The glyoxalase/bleomycin resistance/dioxygenase superfamily protein from Bacillota poses a problem of mixed chemistry. Its strands expose aromatic and aliphatic side chains among charged groups and polar loops, so a binder must cover a greasy surface while finding partners for the polar atoms it buries.

Target sequence: MKGYDNFFLPVGDLKQAGYYYGQMLGLDVKFDFSAKGMLAYRIGREEPAVILKDTSHFPIAQPAIWFLVDDARRKYNELREKGVAFNSEPFAIATGTAVEFEDPFGNRLGITDYIKR

The starting binder is a 75-residue miniprotein of three helices: QNHISKGTSINLFIIDFFRYIRELKKYISPKEIKKLFDEFEEVLDMVIAAPGDTSPIQDKFNNKLDKKLQKAKAQ

The two are predicted to dock like this:
């Protein structure tokens, strides 16, 4: 039971990135917060989006991939037993539980679910 | 969570918002949904600009959405 939640990508110029993702790649806009430095593109029929973050608004933005799991605390424990290093213990968000980590190559990852604790 | 970066906090705020909107779309009009997007945009401006911990601002907005969803489901 794996899926994606959302993809966050920093861009240096939101207007240029909008042309690339919208016109060149042909993705449909899911939501346009471009005045606030964000632009979200739909991925087929899936609920997750590719969310572009303009570094002029978000100067320390990093690429991030968020995974949807059935139970974030259980997955955290399973992955910790395999040697995965998490940035913290799982914590509550408004709609579930989340925890962030980095892979050994410096890529930002996260897992989240829909279980409120 | 004290050591969550501001960038991560904003990402999760967006995730929560999209989750609430997906559910609310089942119960409320497109006009009401657009109003929530406008409100989110204003809150997001405050969160981006504010120094320090923005959890109180985010929690207040999320609690509003949660109450609206629970009320809509009860109808």
């Amino acid at each position: 039971m794996k899926g994606y939640d959302n993809f966050f990508l920093p861009v240096g110029d939101l207007k240029q990135a909008g042309y690339y993702y919208g016109q060149m790649l042909g993705l449909d806009v899911k939501f346009d917060f471009s005045a606030k430095g964000m632009l979200a593109y739909r991925i087929g029929r899936e609920e997750p989006a590719v969310i572009l973050k303009d570094t002029s608004h978000f100067p320390i933005a990093q690429p991030a991939i968020w995974f949807l799991v059935d139970d974030a605390r259980r997955k955290y424990n399973e992955l910790r037993e395999k040697g995965v290093a998490f940035n913290s213990e799982p914590f509550a968000i408004a709609t579930g539980t989340a925890v962030e980590f980095e892979d050994p190559f410096g890529n930002r990852l996260g897992i989240t679910d829909y279980i409120k604790r | 969570q004290n050591h969550i970066s501001k960038g991560t906090s904003i990402n999760l705020f967006i995730i929560d918002f999209f989750r609430y909107i997906r559910e609310l779309k089942k119960y409320i009009s497109p006009k009401e949904i657009k109003k929530l997007f406008d409100e989110f945009e204003e809150v997001l401006d405050m969160v981006i600009a504010a120094p320090g911990d923005t959890s109180p601002i985010q929690d207040k907005f999320n609690n509003k959405l949660d109450k609206k969803l629970q009320k809509a489901k009860a109808q």

Nothing here is measured: a prediction model supplies the structures, and its rating of each interface decides the outcome. Each design makes a replacement in the reference, the best binder so far, which is initially the starting sequence.

## Design 1

Problem: Binder Tyr20, in helix 1, rests against target Ala94 and Thr95. What does Tyr20→Ala do?

Solution: The design ranks lower and is set aside. Alanine keeps no lasting contact with the target, so reduced coverage of this loop may contribute, though that does not establish a need for a ring.

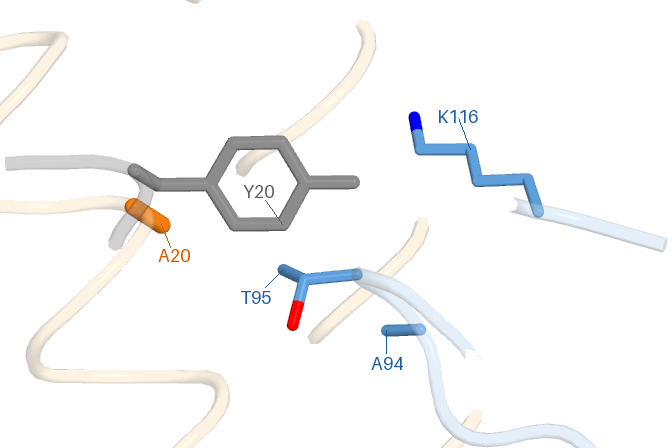
Tyr20→Ala beside target Ala94, Thr95 and Lys116, with the old side chain gray, the new one orange and target residues blue. In every panel, a dashed line is a polar contact in that particular model; the text counts only contacts that most of the models share.

## Design 2

Problem: Binder Asp66, in helix 3, forms a salt bridge with target Lys116. How does the longer acid of Asp66→Glu fare?

Solution: It scores level with the reference, which stays. Glutamate makes the same bridge, and the flexible lysine probably accommodates the extra methylene.

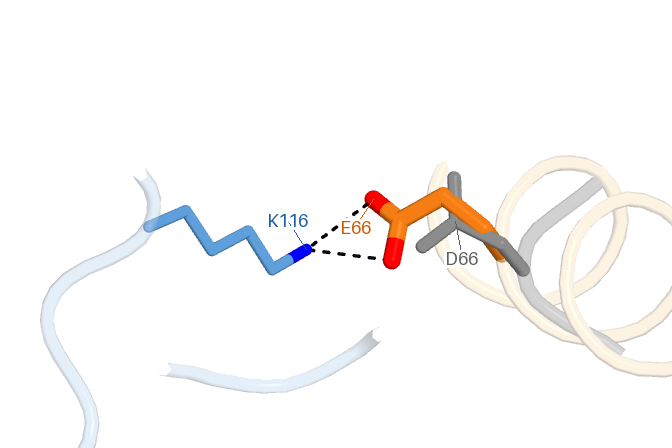
Asp66→Glu with target Lys116.

## Design 3

Problem: In helix 1, binder Asn11 touches target Phe8 and hydrogen-bonds to target Lys53. Does adding charge through Asn11→Asp matter?

Solution: The ranking hardly moves, and asparagine stays. Aspartate keeps the Phe8 contact and forms a salt bridge with Lys53, while binder Thr8 reaches target Trp66. The cost of stripping water from a carboxylate may offset the attraction.

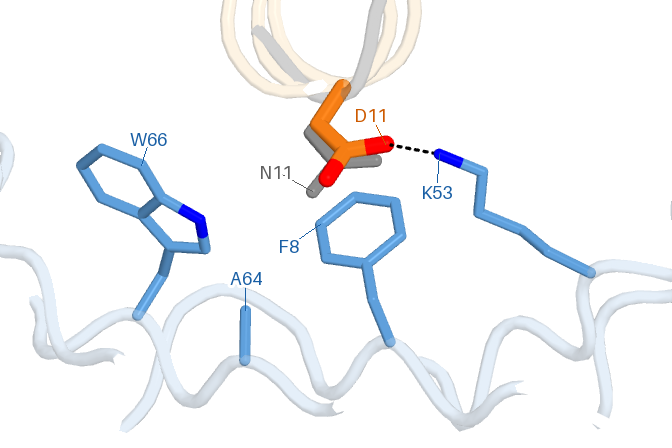
Asn11→Asp among target Phe8, Lys53, Ala64 and Trp66.

## Design 4

Problem: Binder Asp16, in helix 1, lies against target Ile93, Ala94 and Thr95, hydrogen-bonding to the backbone of the latter two and to the threonine hydroxyl. What follows from Asp16→His?

Solution: This design scores far below the reference. The model cannot place the binder reliably, so its contacts are unknown. A bulky imidazole is probably a poor substitute for a compact carboxylate that accepts bonds from backbone amides.

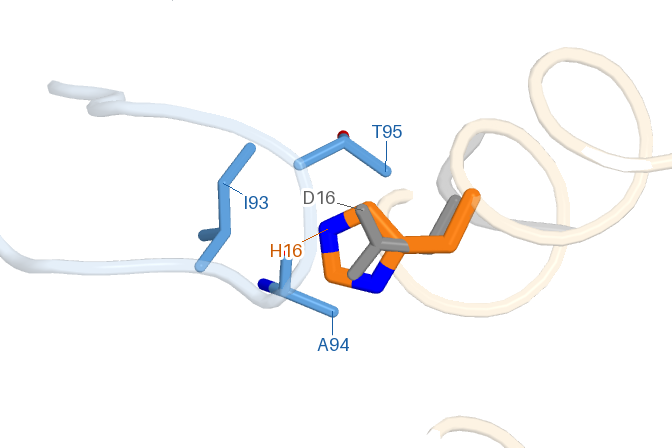
Asp16→His at target Ile93, Ala94 and Thr95.

## Design 5

Problem: Binder Arg19, in helix 1, pairs with target Asp5 and hydrogen-bonds to target Thr95, Thr112, Tyr114 and the Asp113 backbone. What is the effect of Arg19→Lys?

Solution: The two rank about equally, so arginine remains. Lysine loses the salt bridge but still bonds to Thr95, Thr112 and the Asp113 backbone. Among other shifts, binder Thr8 leaves target Glu100 and binder Tyr20 bonds to the target's Ala94 backbone. Either cationic donor seems to satisfy this polar pocket.

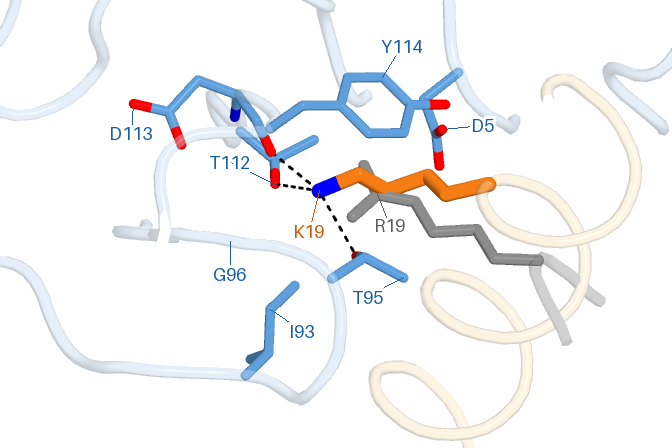
Arg19→Lys among target Asp5, Thr95, Thr112, Asp113 and Tyr114.

## Design 6

Problem: Binder Asp16 bonds to the target's Ala94 and Thr95 backbone and Thr95 side chain. Where does Asp16→Gln rank?

Solution: It ranks lower, and aspartate stays. Glutamine holds on to Thr95 but loses the bond to the Ala94 backbone. Together with histidine, this suggests that the loop prefers a short acid, although length and charge are not tested separately.

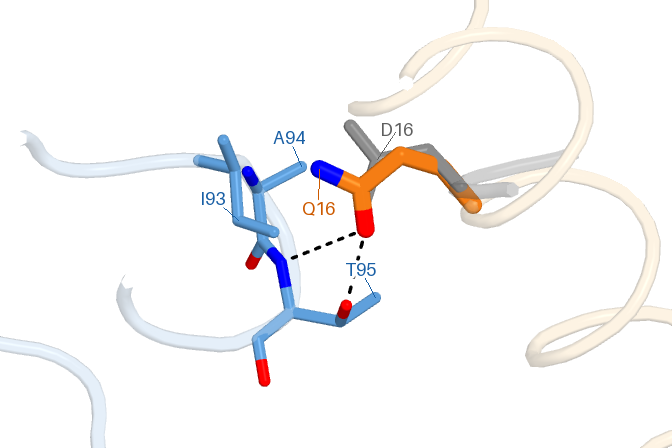
Asp16→Gln beside target Ile93, Ala94 and Thr95.

## Design 7

Problem: In helix 2, binder Asp45 leans on target Lys36 and forms a salt bridge with it. What happens with Asp45→Gly?

Solution: The design scores above the reference and takes its place. Glycine only grazes Lys36, and binder Arg19 loses its hydrogen bond to target Tyr114. These contacts do not explain the gain, but they show that a modelled salt bridge need not be an asset.

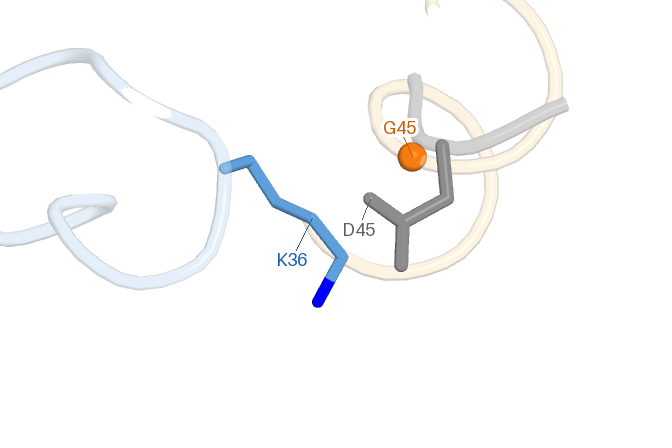
Asp45→Gly with target Lys36.

## Design 8

Problem: With Gly45 carried forward, binder Arg19 still engages target Asp5, Thr95, Thr112, Asp113 and Tyr114. How does Arg19→Pro compare?

Solution: It ranks far lower, and the predicted placement is too uncertain to interpret. Proline cannot donate the hydrogen bonds that arginine and lysine supply, and, lacking a backbone NH, it probably also distorts helix 1.

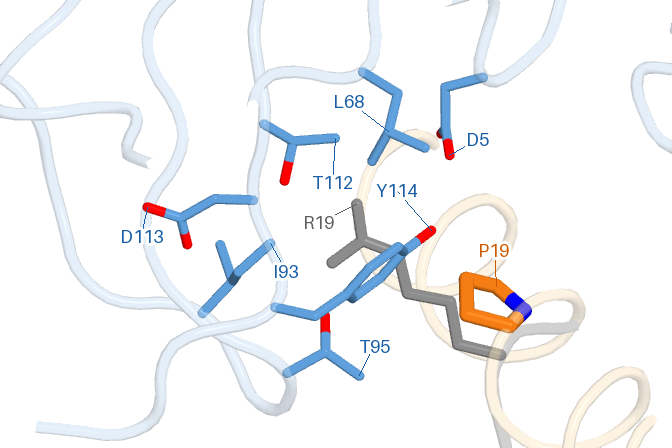
Arg19→Pro near target Asp5, Thr95, Thr112, Asp113 and Tyr114.

## Design 9

Problem: Binder Asp66 pairs with target Lys116. What does an aromatic replacement, Asp66→Tyr, bring?

Solution: The result falls far below the reference, with no dependable model of the complex. Since glutamate is tolerated, the cause could be the missing negative charge, the bulk of the ring, or both.

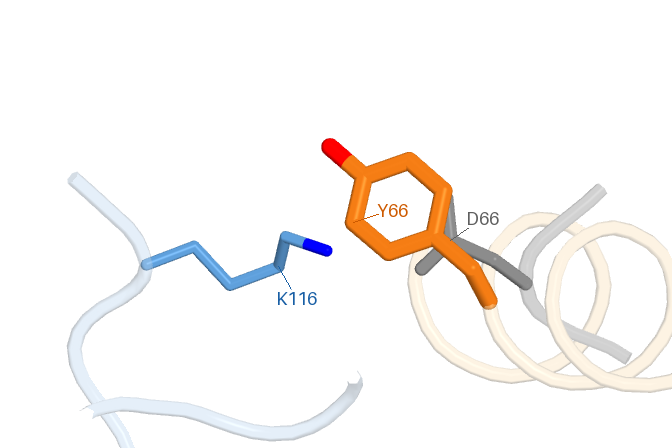
Asp66→Tyr beside target Lys116.

## Design 10

Problem: Binder Arg22, late in helix 1, touches target Glu47 and hydrogen-bonds to target Tyr114. What comes of Arg22→Gln?

Solution: The rank is essentially unchanged, and the reference stands. Glutamine leaves Tyr114 and scarcely reaches Glu47, suggesting that these contacts contribute little.

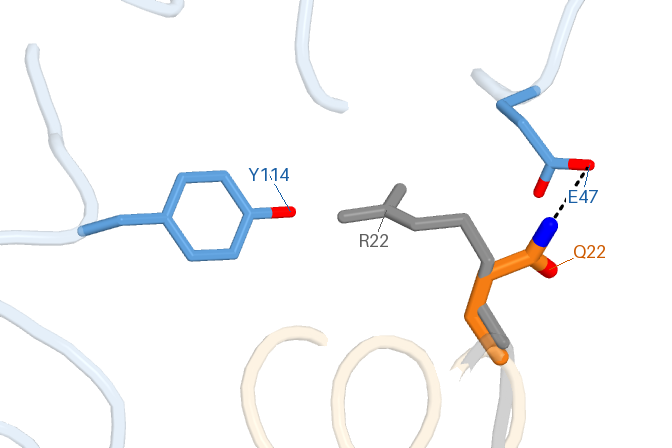
Arg22→Gln with target Glu47 and Tyr114.

## Design 11

Problem: Binder Gly7, early in helix 1, hydrogen-bonds through its backbone to target Lys53. How does Gly7→Asp fare?

Solution: It ranks higher and becomes the reference. Aspartate forms salt bridges with target Lys53 and Arg108, touches target Ile60 and Ala61, and bonds to the target's Gln62 backbone. Binder Thr8 also gains a bond to Arg108. The carboxylate probably supplies a countercharge that this basic patch lacked.

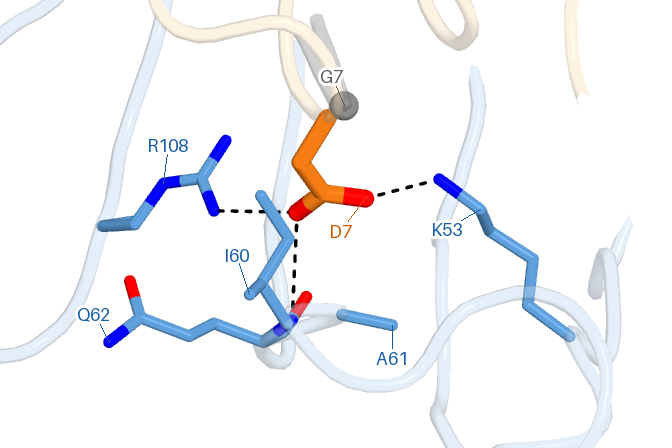
Gly7→Asp among target Lys53, Ile60, Ala61, Gln62 and Arg108.

## Design 12

Problem: The reference now carries Asp7 and Gly45, and its Tyr20 still covers target Ala94 and Thr95. What does Tyr20→Ser do?

Solution: The design scores on a par with the reference, which is retained. Serine merely brushes Thr95, while binder Phe17 gains contact with target Phe33, and binder Phe18 with target Met38 and Ala40. The ring is therefore dispensable here. The contrast with alanine could reflect this repacking, serine's polarity or the changed reference.

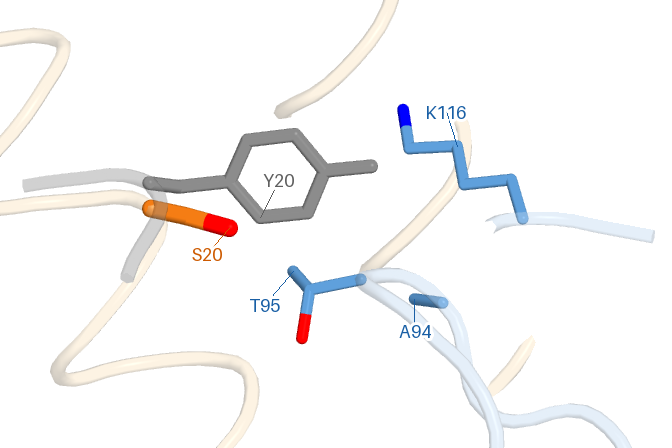
Tyr20→Ser near target Ala94, Thr95 and Lys116.

## Design 13

Problem: Binder Asp7 bridges target Lys53 and Arg108 and contacts the target loop from Ile60 to Gln62. Where does the similarly shaped Asp7→Asn land?

Solution: It scores below the reference. Asparagine retains only a hydrogen bond to Lys53 and contact with Ile60, and binder Thr8 loses its bond to Arg108. With size nearly constant, charge is the likely difference.

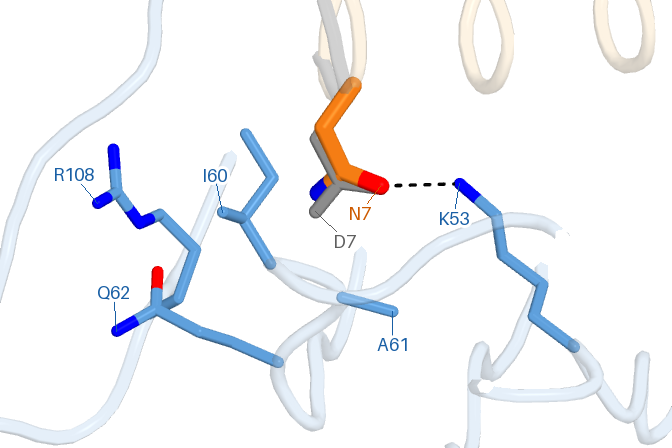
Asp7→Asn with target Lys53, Ile60, Gln62 and Arg108.

## Design 14

Problem: Binder Arg19 still pairs with target Asp5 and bonds to target Thr95, Thr112 and Asp113. How does Arg19→Lys rank with binder Asp7 and Gly45 present?

Solution: Again it roughly ties, and arginine stays. Lysine keeps those hydrogen bonds without the salt bridge, supporting the inference that the bonds matter more than the pairing with Asp5.

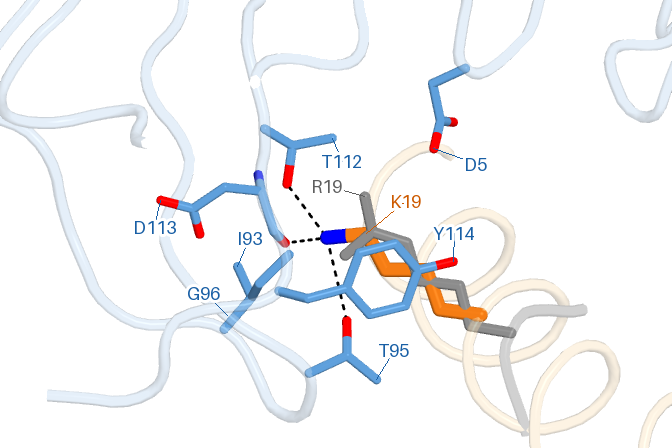
Arg19→Lys beside target Asp5, Thr95, Thr112 and Asp113.

## Design 15

Problem: In the reference, Phe18 of binder helix 1 lies against target Lys30 and Phe31. What follows from Phe18→Leu?

Solution: The design ranks higher, and leucine is carried forward. It keeps the Phe31 contact, while binder Ile14 gains target Ile51 and binder Arg22 stops resting on target Tyr114. A smaller hydrophobic side chain may let the helix settle more snugly against the strands.

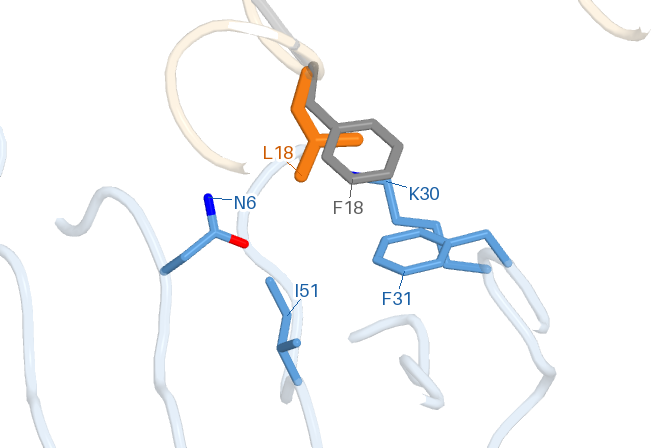
Phe18→Leu among target Asn6, Lys30, Phe31 and Ile51.

## Design 16

Problem: Gln1, in the binder's opening loop, touches target Phe91. What is the effect of Gln1→Ser?

Solution: Little changes in rank, so glutamine remains. Serine has no persistent target contact, but a probably mobile chain end may have little to lose.

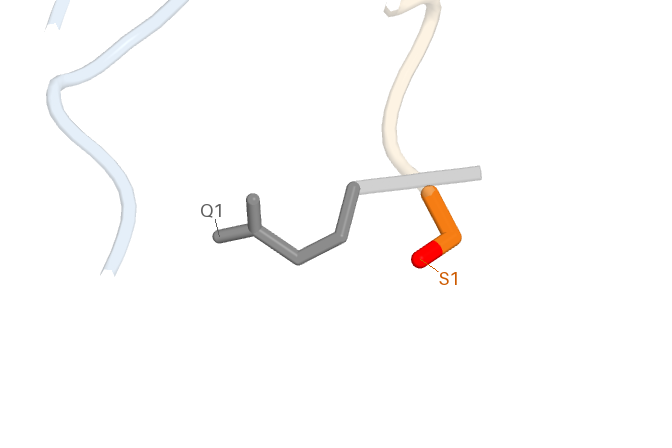
Gln1→Ser, with the old binder overlaid on the new pose and no target residue near enough to draw.

## Design 17

Problem: Binder Arg22 now touches only target Glu47. How does Arg22→Lys compare?

Solution: It scores about even with the reference and is not adopted. Lysine preserves that contact, although binder Thr8 loses its bond to target Arg108. As with glutamine, the position appears tolerant.

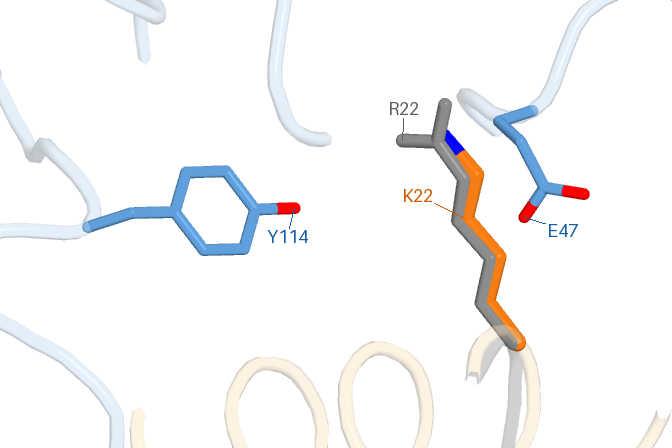
Arg22→Lys near target Glu47 and Tyr114.

## Design 18

Problem: Binder Asp7 pairs with target Lys53 and Arg108. What happens with Asp7→Arg?

Solution: The design ranks far lower. Arginine hydrogen-bonds to target Gln62 and the target's Ile60 backbone, but forfeits the salt bridges and brings positive charge close to Arg108. Repulsion plausibly explains why it costs more than neutral asparagine.

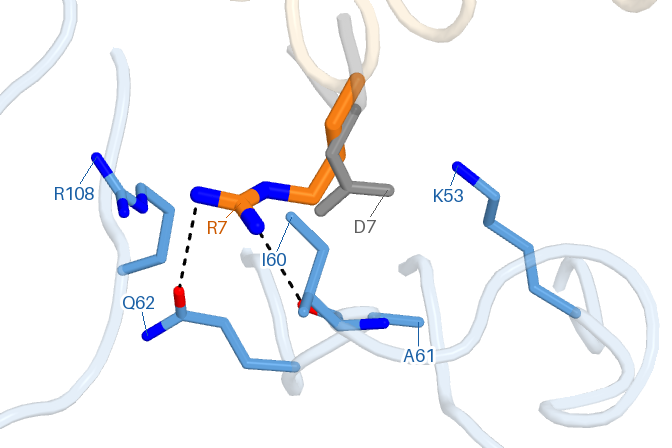
Asp7→Arg among target Lys53, Ile60, Gln62 and Arg108.

## What the target wants

The best design overall is Gly7→Asp/Phe18→Leu/Asp45→Gly, which ranks far higher than the start and has a confidently predicted interface.

Its sequence: QNHISKDTSINLFIIDFLRYIRELKKYISPKEIKKLFDEFEEVLGMVIAAPGDTSPIQDKFNNKLDKKLQKAKAQ

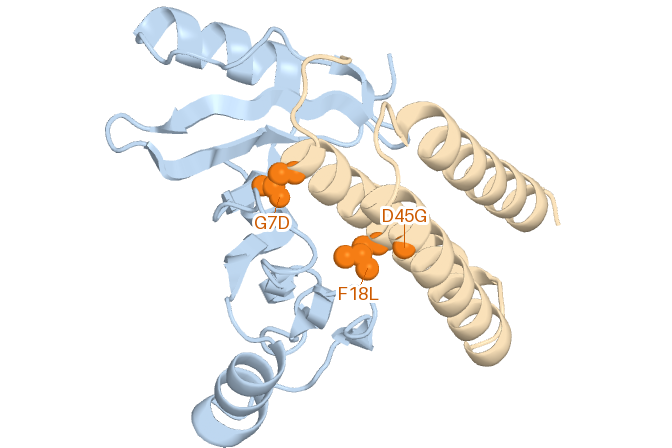
The final complex, with the target pale blue, the binder pale orange and side chains that differ from the start as orange spheres.

The predictions favor an interface carried by binder helix 1, with a hydrophobic middle held by polar anchors. Binder Leu12, Ile14 and Ile15 cover a surface that includes target Phe8, Trp66 and Phe91, while binder Phe37, Phe40 and Leu44 extend the coverage around target Phe33 and Met38, though no replacement tests these positions. At binder position 18, leucine is preferred to phenylalanine.

The favored binder anchors are aspartate at 7, facing target Lys53 and Arg108; aspartate at 16, facing the backbone of target Ala94 and Thr95; arginine or lysine at 19, donating to target Thr95, Thr112 and Asp113; and either acid at 66, opposite target Lys116. Binder position 45 ranks higher with glycine than aspartate, positions 1 and 22 accept the replacements tried, and position 20 gives mixed results with small side chains.

The predictions argue against neutralizing or reversing the binder's charge at 7, and against histidine or glutamine at 16, proline at 19 and tyrosine at 66.